Biochemist: What are the two sequences?

Structural biologist: The target is a globin from Mesorhizobium: MTPDQIRLVQDSFREVVPIRAAAAALFYERLFAIDENLRALFPVRDMTKQGAKLMASLGFVVHGLDRAETILPTVRELAKRHVTYGVEEHHYPIVGQALIETLAAGLGPAFTPPVREAWEAAYGLLASVMIAAAREDQLAA

The starting design is a 91-residue minibinder: QKPKFKLEGEQKAYLGRNKESGNLAIVYYSKSDGKWYYLVFDAETLEMSIEEADISDEDALDYAEDNMVPYSEDDEDDEVANALYYIFFKP

Here is the predicted structure of the unmutated complex.
């Protein structure tokens, strides 16, 4: 990612924060609309708390993009824990699609092609790190 | 009350709130590079700052006591505080 792409992601995320509860709810609605079977990965009864976890985790990753080497160990451990929840490699593109659709709805006209491309690059980087960590954990098992 | 230190799966960390801002905070050890980091997280903006604390294991509690206030019982119900716990510790 370029410094400009990191800035675009961070700036646009700041616009999502005031509507974070609605954004999280829309993300799960979109996710389950794409693949209903993913609902089994979220046995939590209080989706408000799950949404808060999502948004805080996203903030950690987004605002860590300009210091990725510092946050990578934490991101890798988070990915390994997701394997124990039943997350599989093919789920990451589905999550990415739900995320992009959510940002498009939440940002509206602010979700310009450069902003979309920056988010796609950020998610692609995140997904590649998490998939690699998950593969390492499975080989060690 | 003192910041909580817990060896959870060998994670070395203290959790609390920054004394100046009241923002959520963690001082933690990174096994990957052998360094201690201080992270402050703003629950209102979901922004964080992180910097190297430049301390040793034996200084970590003093660092936490100098910079942080421990979580209270009210913080156990805080959704963002619980999310930060989830990010850094096994749920």

Every structure and outcome here is computed rather than measured.

Biochemist: Where does the binder sit?

Structural biologist: On a mostly helical surface, where the target's A56 and F60 form a hydrophobic patch bordered by basic residues, including R14, R20, K49, K53, R67 and R81. The binder covers it mainly with strands 3 and 4, the loop between them, and helix 3.

Biochemist: Are A83->L and Y86->F, in helix 3, predicted to make the association less stable?

Structural biologist: Yes, much less. Y86 lies against the target's L78 and Y85 and makes a backbone hydrogen bond with its R81. F86 gives these up for the target's K53, while L83 adds contact with the target's A52. The helix may sit differently, but either mutation could be responsible.

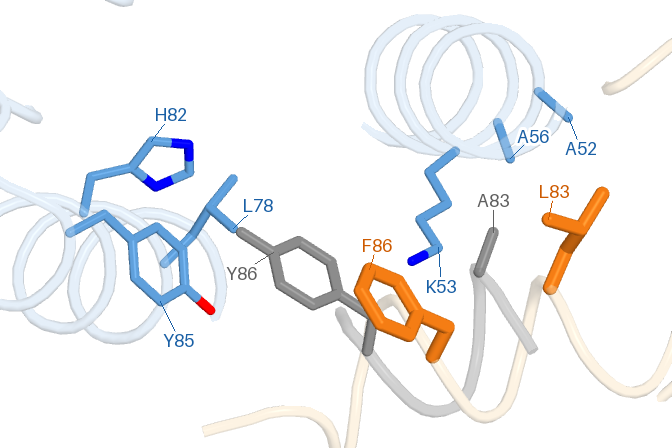
Y86->F and A83->L near the target's A52, K53, L78 and Y85, with old side chains gray, new ones orange and target residues blue. Throughout, dashed lines are the polar contacts of just the one model drawn; the description keeps to bonds found in a majority of the models.

Biochemist: Up, down or flat: where does predicted binding go with A43->L and E47->Y?

Structural biologist: Sharply down. Loop position 43 keeps its backbone hydrogen bond to the target's R20. On strand 4, Y47 still touches the target's H63 but lacks the glutamate's salt bridge to R14, so the missing charge is the likelier cause.

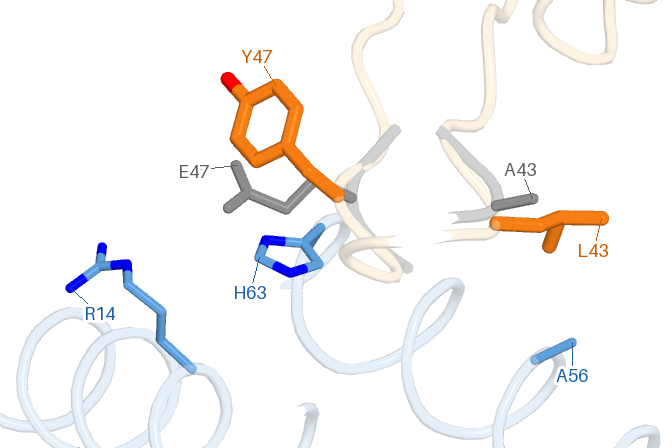
E47->Y and A43->L, with the target's R14 and H63.

Biochemist: Is a mutant with L46->M, M48->F, S49->D and F88->V modelled as better, worse or the same as the parent?

Structural biologist: Far worse. On strand 4, M46 keeps leucine's contacts, and D49 gains a salt bridge to the target's R67. But F48 loses the target's H63, and V88 in helix 3 no longer reaches its F60 and T74. The lost packing may outweigh the new charge pair.

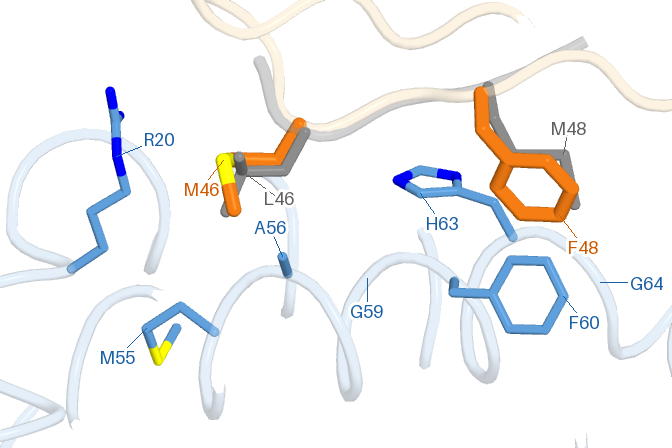
L46->M and M48->F, with the target's M55, G59, F60 and H63.

Biochemist: How would you classify the predicted effect of S32->I with I50->S on affinity?

Structural biologist: Strongly reducing. I32, in a loop, adds contact with the target's L72 beside P73. But I50 on strand 4 rests against the target's R67 and T70, with a backbone hydrogen bond to R67, and the small serine only grazes them. That probably loosens this edge.

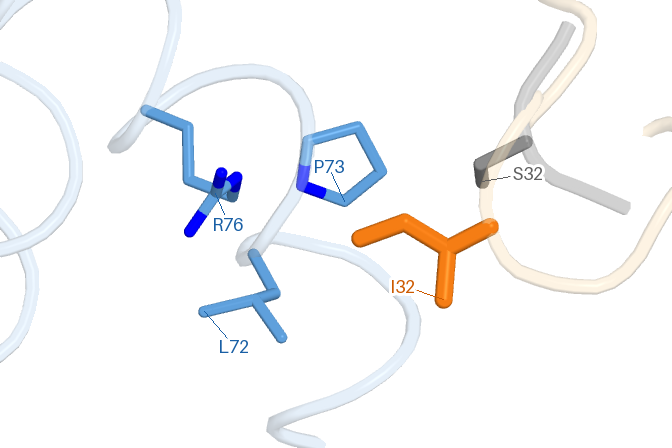
S32->I beside the target's L72, P73 and R76.

Biochemist: What consequence is expected from F41->E, L46->N, E47->L and K90->R?

Structural biologist: Much weaker binding, with no reliable placement of the binder. In the parent, F41 covers the target's A56, and L46 nestles among its F13, V17, R20 and M55. Making both polar while removing E47's charge plausibly undoes the interface, though there are no new contacts to inspect.

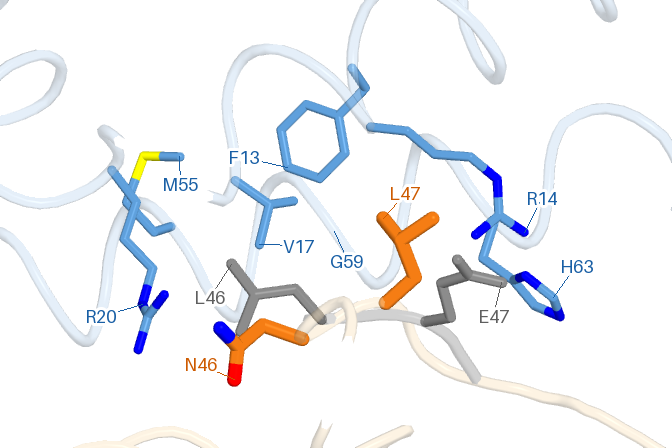
L46->N and E47->L, with the target's F13, R14, V17, R20 and M55.

Biochemist: Do V80->D and Y86->R represent a predicted improvement?

Structural biologist: No, a large regression. Position 80 in helix 3 makes little contact either way. R86 leaves the tyrosine's partners and lies against the target's K49 and K53, where repulsion between positive charges is a likely cost.

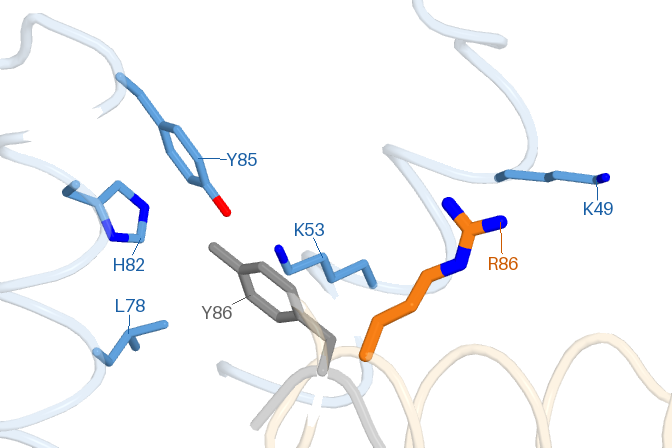
Y86->R, with the target's K49, K53, L78 and Y85.

Biochemist: Do E44->V, I50->M, E79->M and I87->T destabilize the modelled complex?

Structural biologist: Yes, greatly. V44 retains the backbone hydrogen bond to the target's R20, and M79 adds contact with its T48. However, M50 loses the target's R67, and T87 in helix 3 drops isoleucine's packing against S57 and F60. A smaller, polar side chain probably covers that patch poorly.

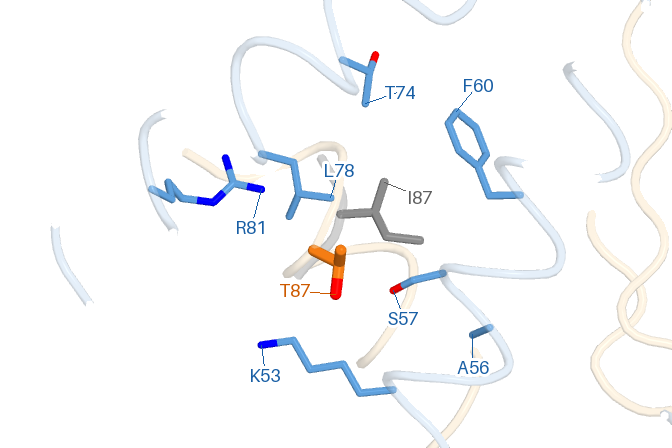
I87->T, with the target's S57, F60 and R81.

Biochemist: Is predicted binding up, down or flat with F41->V, T45->W, E79->N and F88->L?

Structural biologist: Down. V41 loses the target's A56, N79 loses its K49 and A52, and L88 leaves its F60 and only brushes T74. The bulky W45 finds little to touch from its loop, so nothing obvious replaces the lost packing.

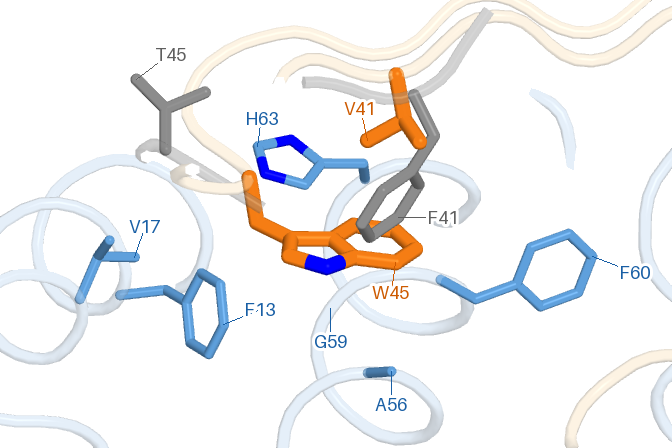
T45->W and F41->V, with the target's F13, V17, A56 and F60.

Biochemist: How does a mutant with E79->P, Y86->D, F89->Q and K90->Y compare with the parent in the predictions?

Structural biologist: Better, and it becomes the parent. D86 forms a salt bridge with the target's K53 and keeps the backbone hydrogen bond to its R81, while P79 preserves contact with its K49 and A52. In the tail, Q89 gains a backbone hydrogen bond to the target's R81, and Y90 settles against its E77. An acid suits these lysines, which fits the result with arginine, but no single mutation can take the credit.

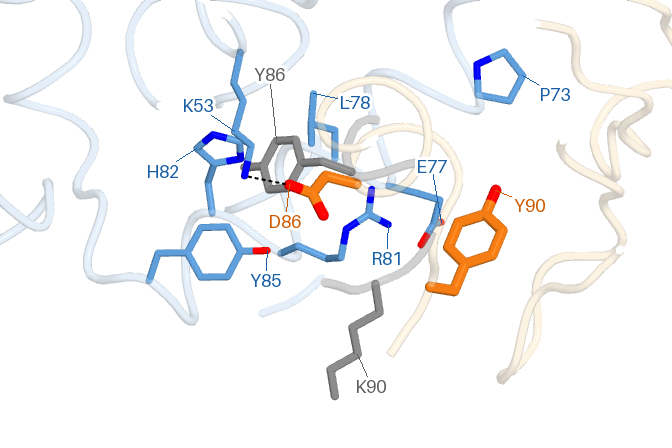
Y86->D and K90->Y, with the target's K53, E77 and R81.

Biochemist: Are A43->W and I87->S expected to enhance affinity, reduce it or be neutral?

Structural biologist: To reduce it severely, and no dependable binding pose emerges. Serine could hardly replace I87 against the target's S57 and F60, and tryptophan might crowd the loop that meets its R20. Both explanations are tentative.

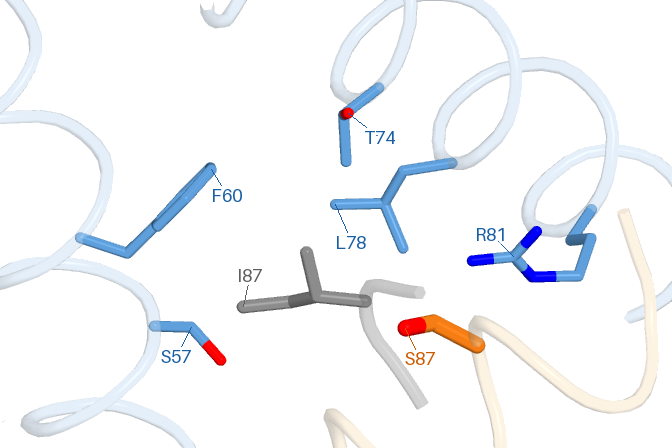
I87->S, laid onto the parent's pose, with the target's S57, F60 and R81.

Biochemist: What do S30->N and N82->Q do to computed binding?

Structural biologist: It becomes stronger, and both mutations are carried forward. S30 on strand 2 hardly reaches the target's P73, whereas N30 lies against it and hydrogen-bonds to the backbone of E69 and T70. In helix 3, Q82 keeps contact with the target's K53 and adds a hydrogen bond to its K49. Longer polar side chains seem to bridge gaps at both edges.

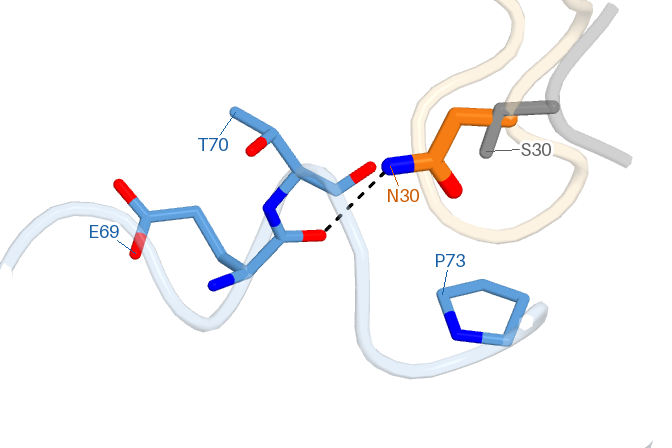
S30->N, with the target's E69, T70 and P73.

Biochemist: Is the mutant with P3->F and S49->T a predicted improvement?

Structural biologist: It is neither better nor worse, so the parent stays. Position 3 has no consistent target contact with either residue, and threonine at 49, like serine, only skims the target's R67.

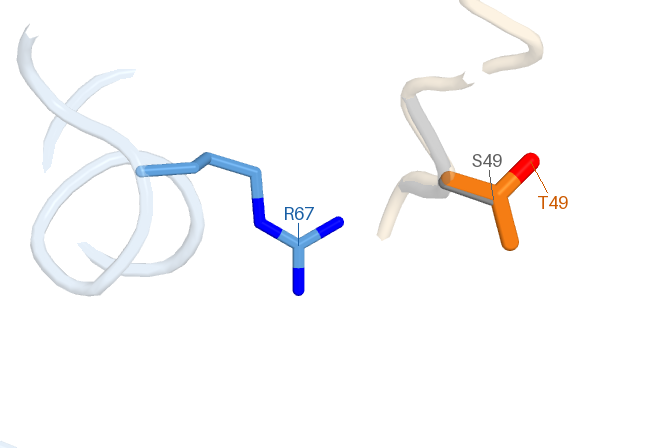
S49->T beside the target's R67.

Biochemist: Is the association computed to be less stable with Y28->W and S32->D?

Structural biologist: No, stability is about the same, and neither is kept. On strand 2, W28 still touches the target's T70 but loses tyrosine's hydrogen bond to its backbone. D32 gains contact with the target's P73 and a salt bridge to its R76. These may cancel, or both may matter little.

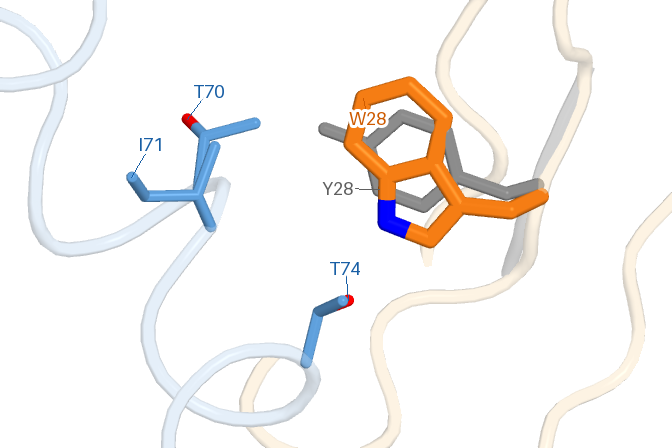
Y28->W, with the target's T70, I71 and T74.

Biochemist: Which way does predicted binding move with S32->I and F88->L?

Structural biologist: Far down. I32 meets the target's P73, but L88 makes only glancing contact with its F60 and T74, where phenylalanine fits closely. The binder's Y28 and N30 also lose their hydrogen bonds to the target's backbone. Each mutation has appeared in another weaker mutant, so the blame stays unresolved.

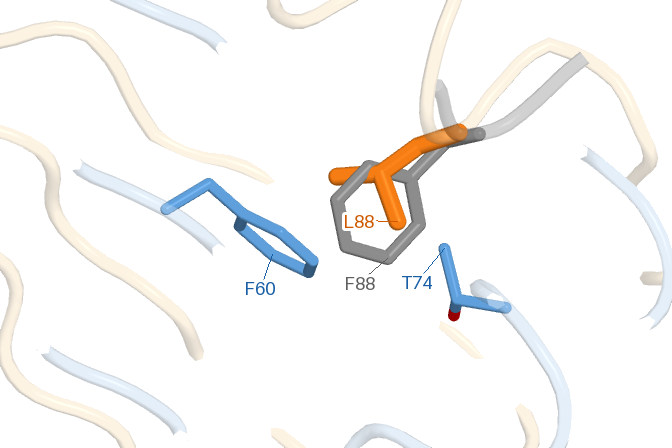
F88->L, with the target's F60 and T74.

Biochemist: Is F41->H with A83->V modelled as better, worse or the same?

Structural biologist: Much worse. The parent's F41, on strand 3, covers the target's A56 and F60, while the more polar histidine holds neither. V83 extends from the target's K53 to its A56 and S57, but that extra bulk may crowd helix 3 rather than anchor it.

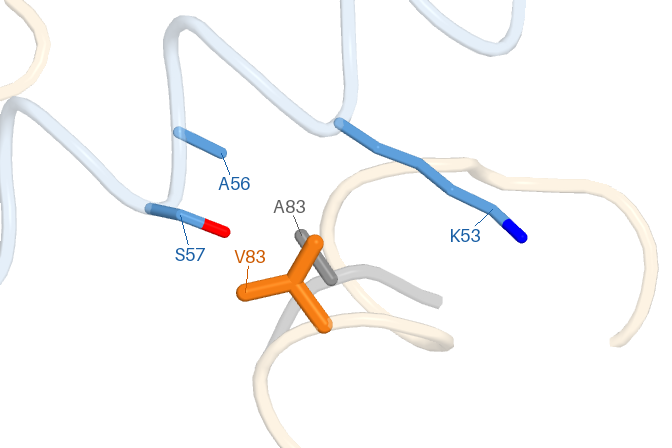
A83->V, with the target's K53, A56 and S57.

Biochemist: What predicted affinity class fits K31->A, Y37->R, L39->F and F41->L?

Structural biologist: Strongly reducing. On strand 3, R37 and F39 keep their contacts with the target's T70 and F60, respectively. But A31, in a loop, gives up lysine's packing on the target's P73 and salt bridge to its E77. L41 also loses the target's A56 and F60, suggesting that this position needs shape as well as hydrophobicity.

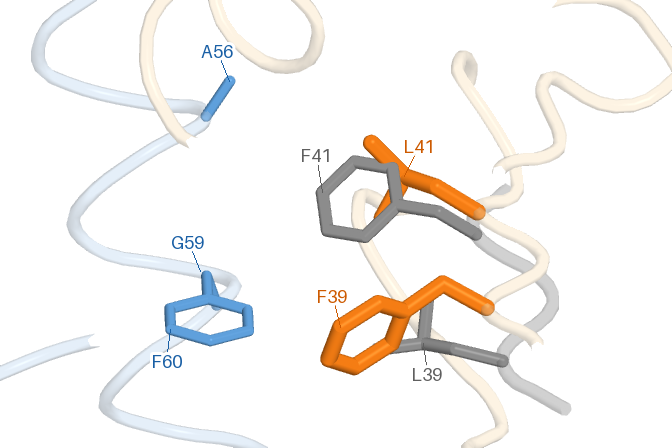
F41->L and L39->F, with the target's A56, G59 and F60.

Biochemist: What is the expected consequence of Q11->K, P79->E, Q82->N and Y90->K?

Structural biologist: Binding becomes much weaker. K11 brings a positive charge near the target's R81, and the other mutations restore starting residues. E79 keeps proline's contacts, but N82 loses the target's K49 and K53, and K90 trades its E77 for R81. Repulsion and the lost hydrogen bond to K49 may both contribute.

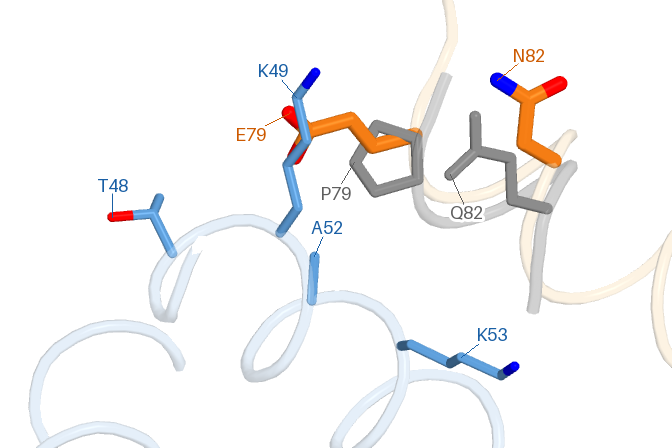
P79->E and Q82->N, with the target's K49, A52 and K53.

Biochemist: Which design comes out best overall?

Structural biologist: The one carrying S30->N, E79->P, N82->Q, Y86->D, F89->Q and K90->Y. It is predicted to bind far better than the start, with a confidently modelled interface.

Its sequence is: QKPKFKLEGEQKAYLGRNKESGNLAIVYYNKSDGKWYYLVFDAETLEMSIEEADISDEDALDYAEDNMVPYSEDDEDDPVAQALYDIFQYP

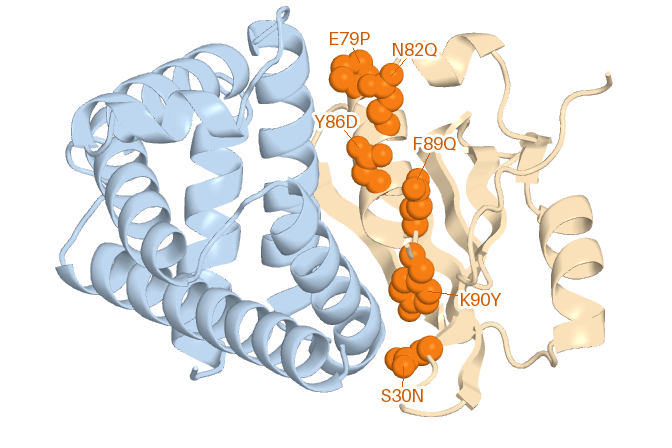
The whole final complex, with the target pale blue, the binder pale orange and side chains that differ from the start as orange spheres.

Biochemist: So what does this target want from a binder?

Structural biologist: The predictions favor a hydrophobic center, with the binder's L39, F41, M48, I87 and F88 around the target's F60, and its L46 against the target's F13 and M55. Every mutant replacing F41, L46, I87 or F88 fares worse, though always with other mutations present.

Around that center, they favor complementary charges: the binder's E47, D86 and K31 pair with the target's R14, K53 and E77, respectively. Amides at binder positions 30 and 82 reach the target's E69 and T70 backbone and its K49. Backbone hydrogen bonds tie binder positions 43 and 44 to the target's R20, I50 to its R67, and 86, 87 and 89 to its R81.

They argue against smaller or polar side chains in the center, extra bulk at binder position 83, and new positive charges near the target's K49, K53 or R81. Added contacts at the rim do not appear to make up for lost packing in the middle.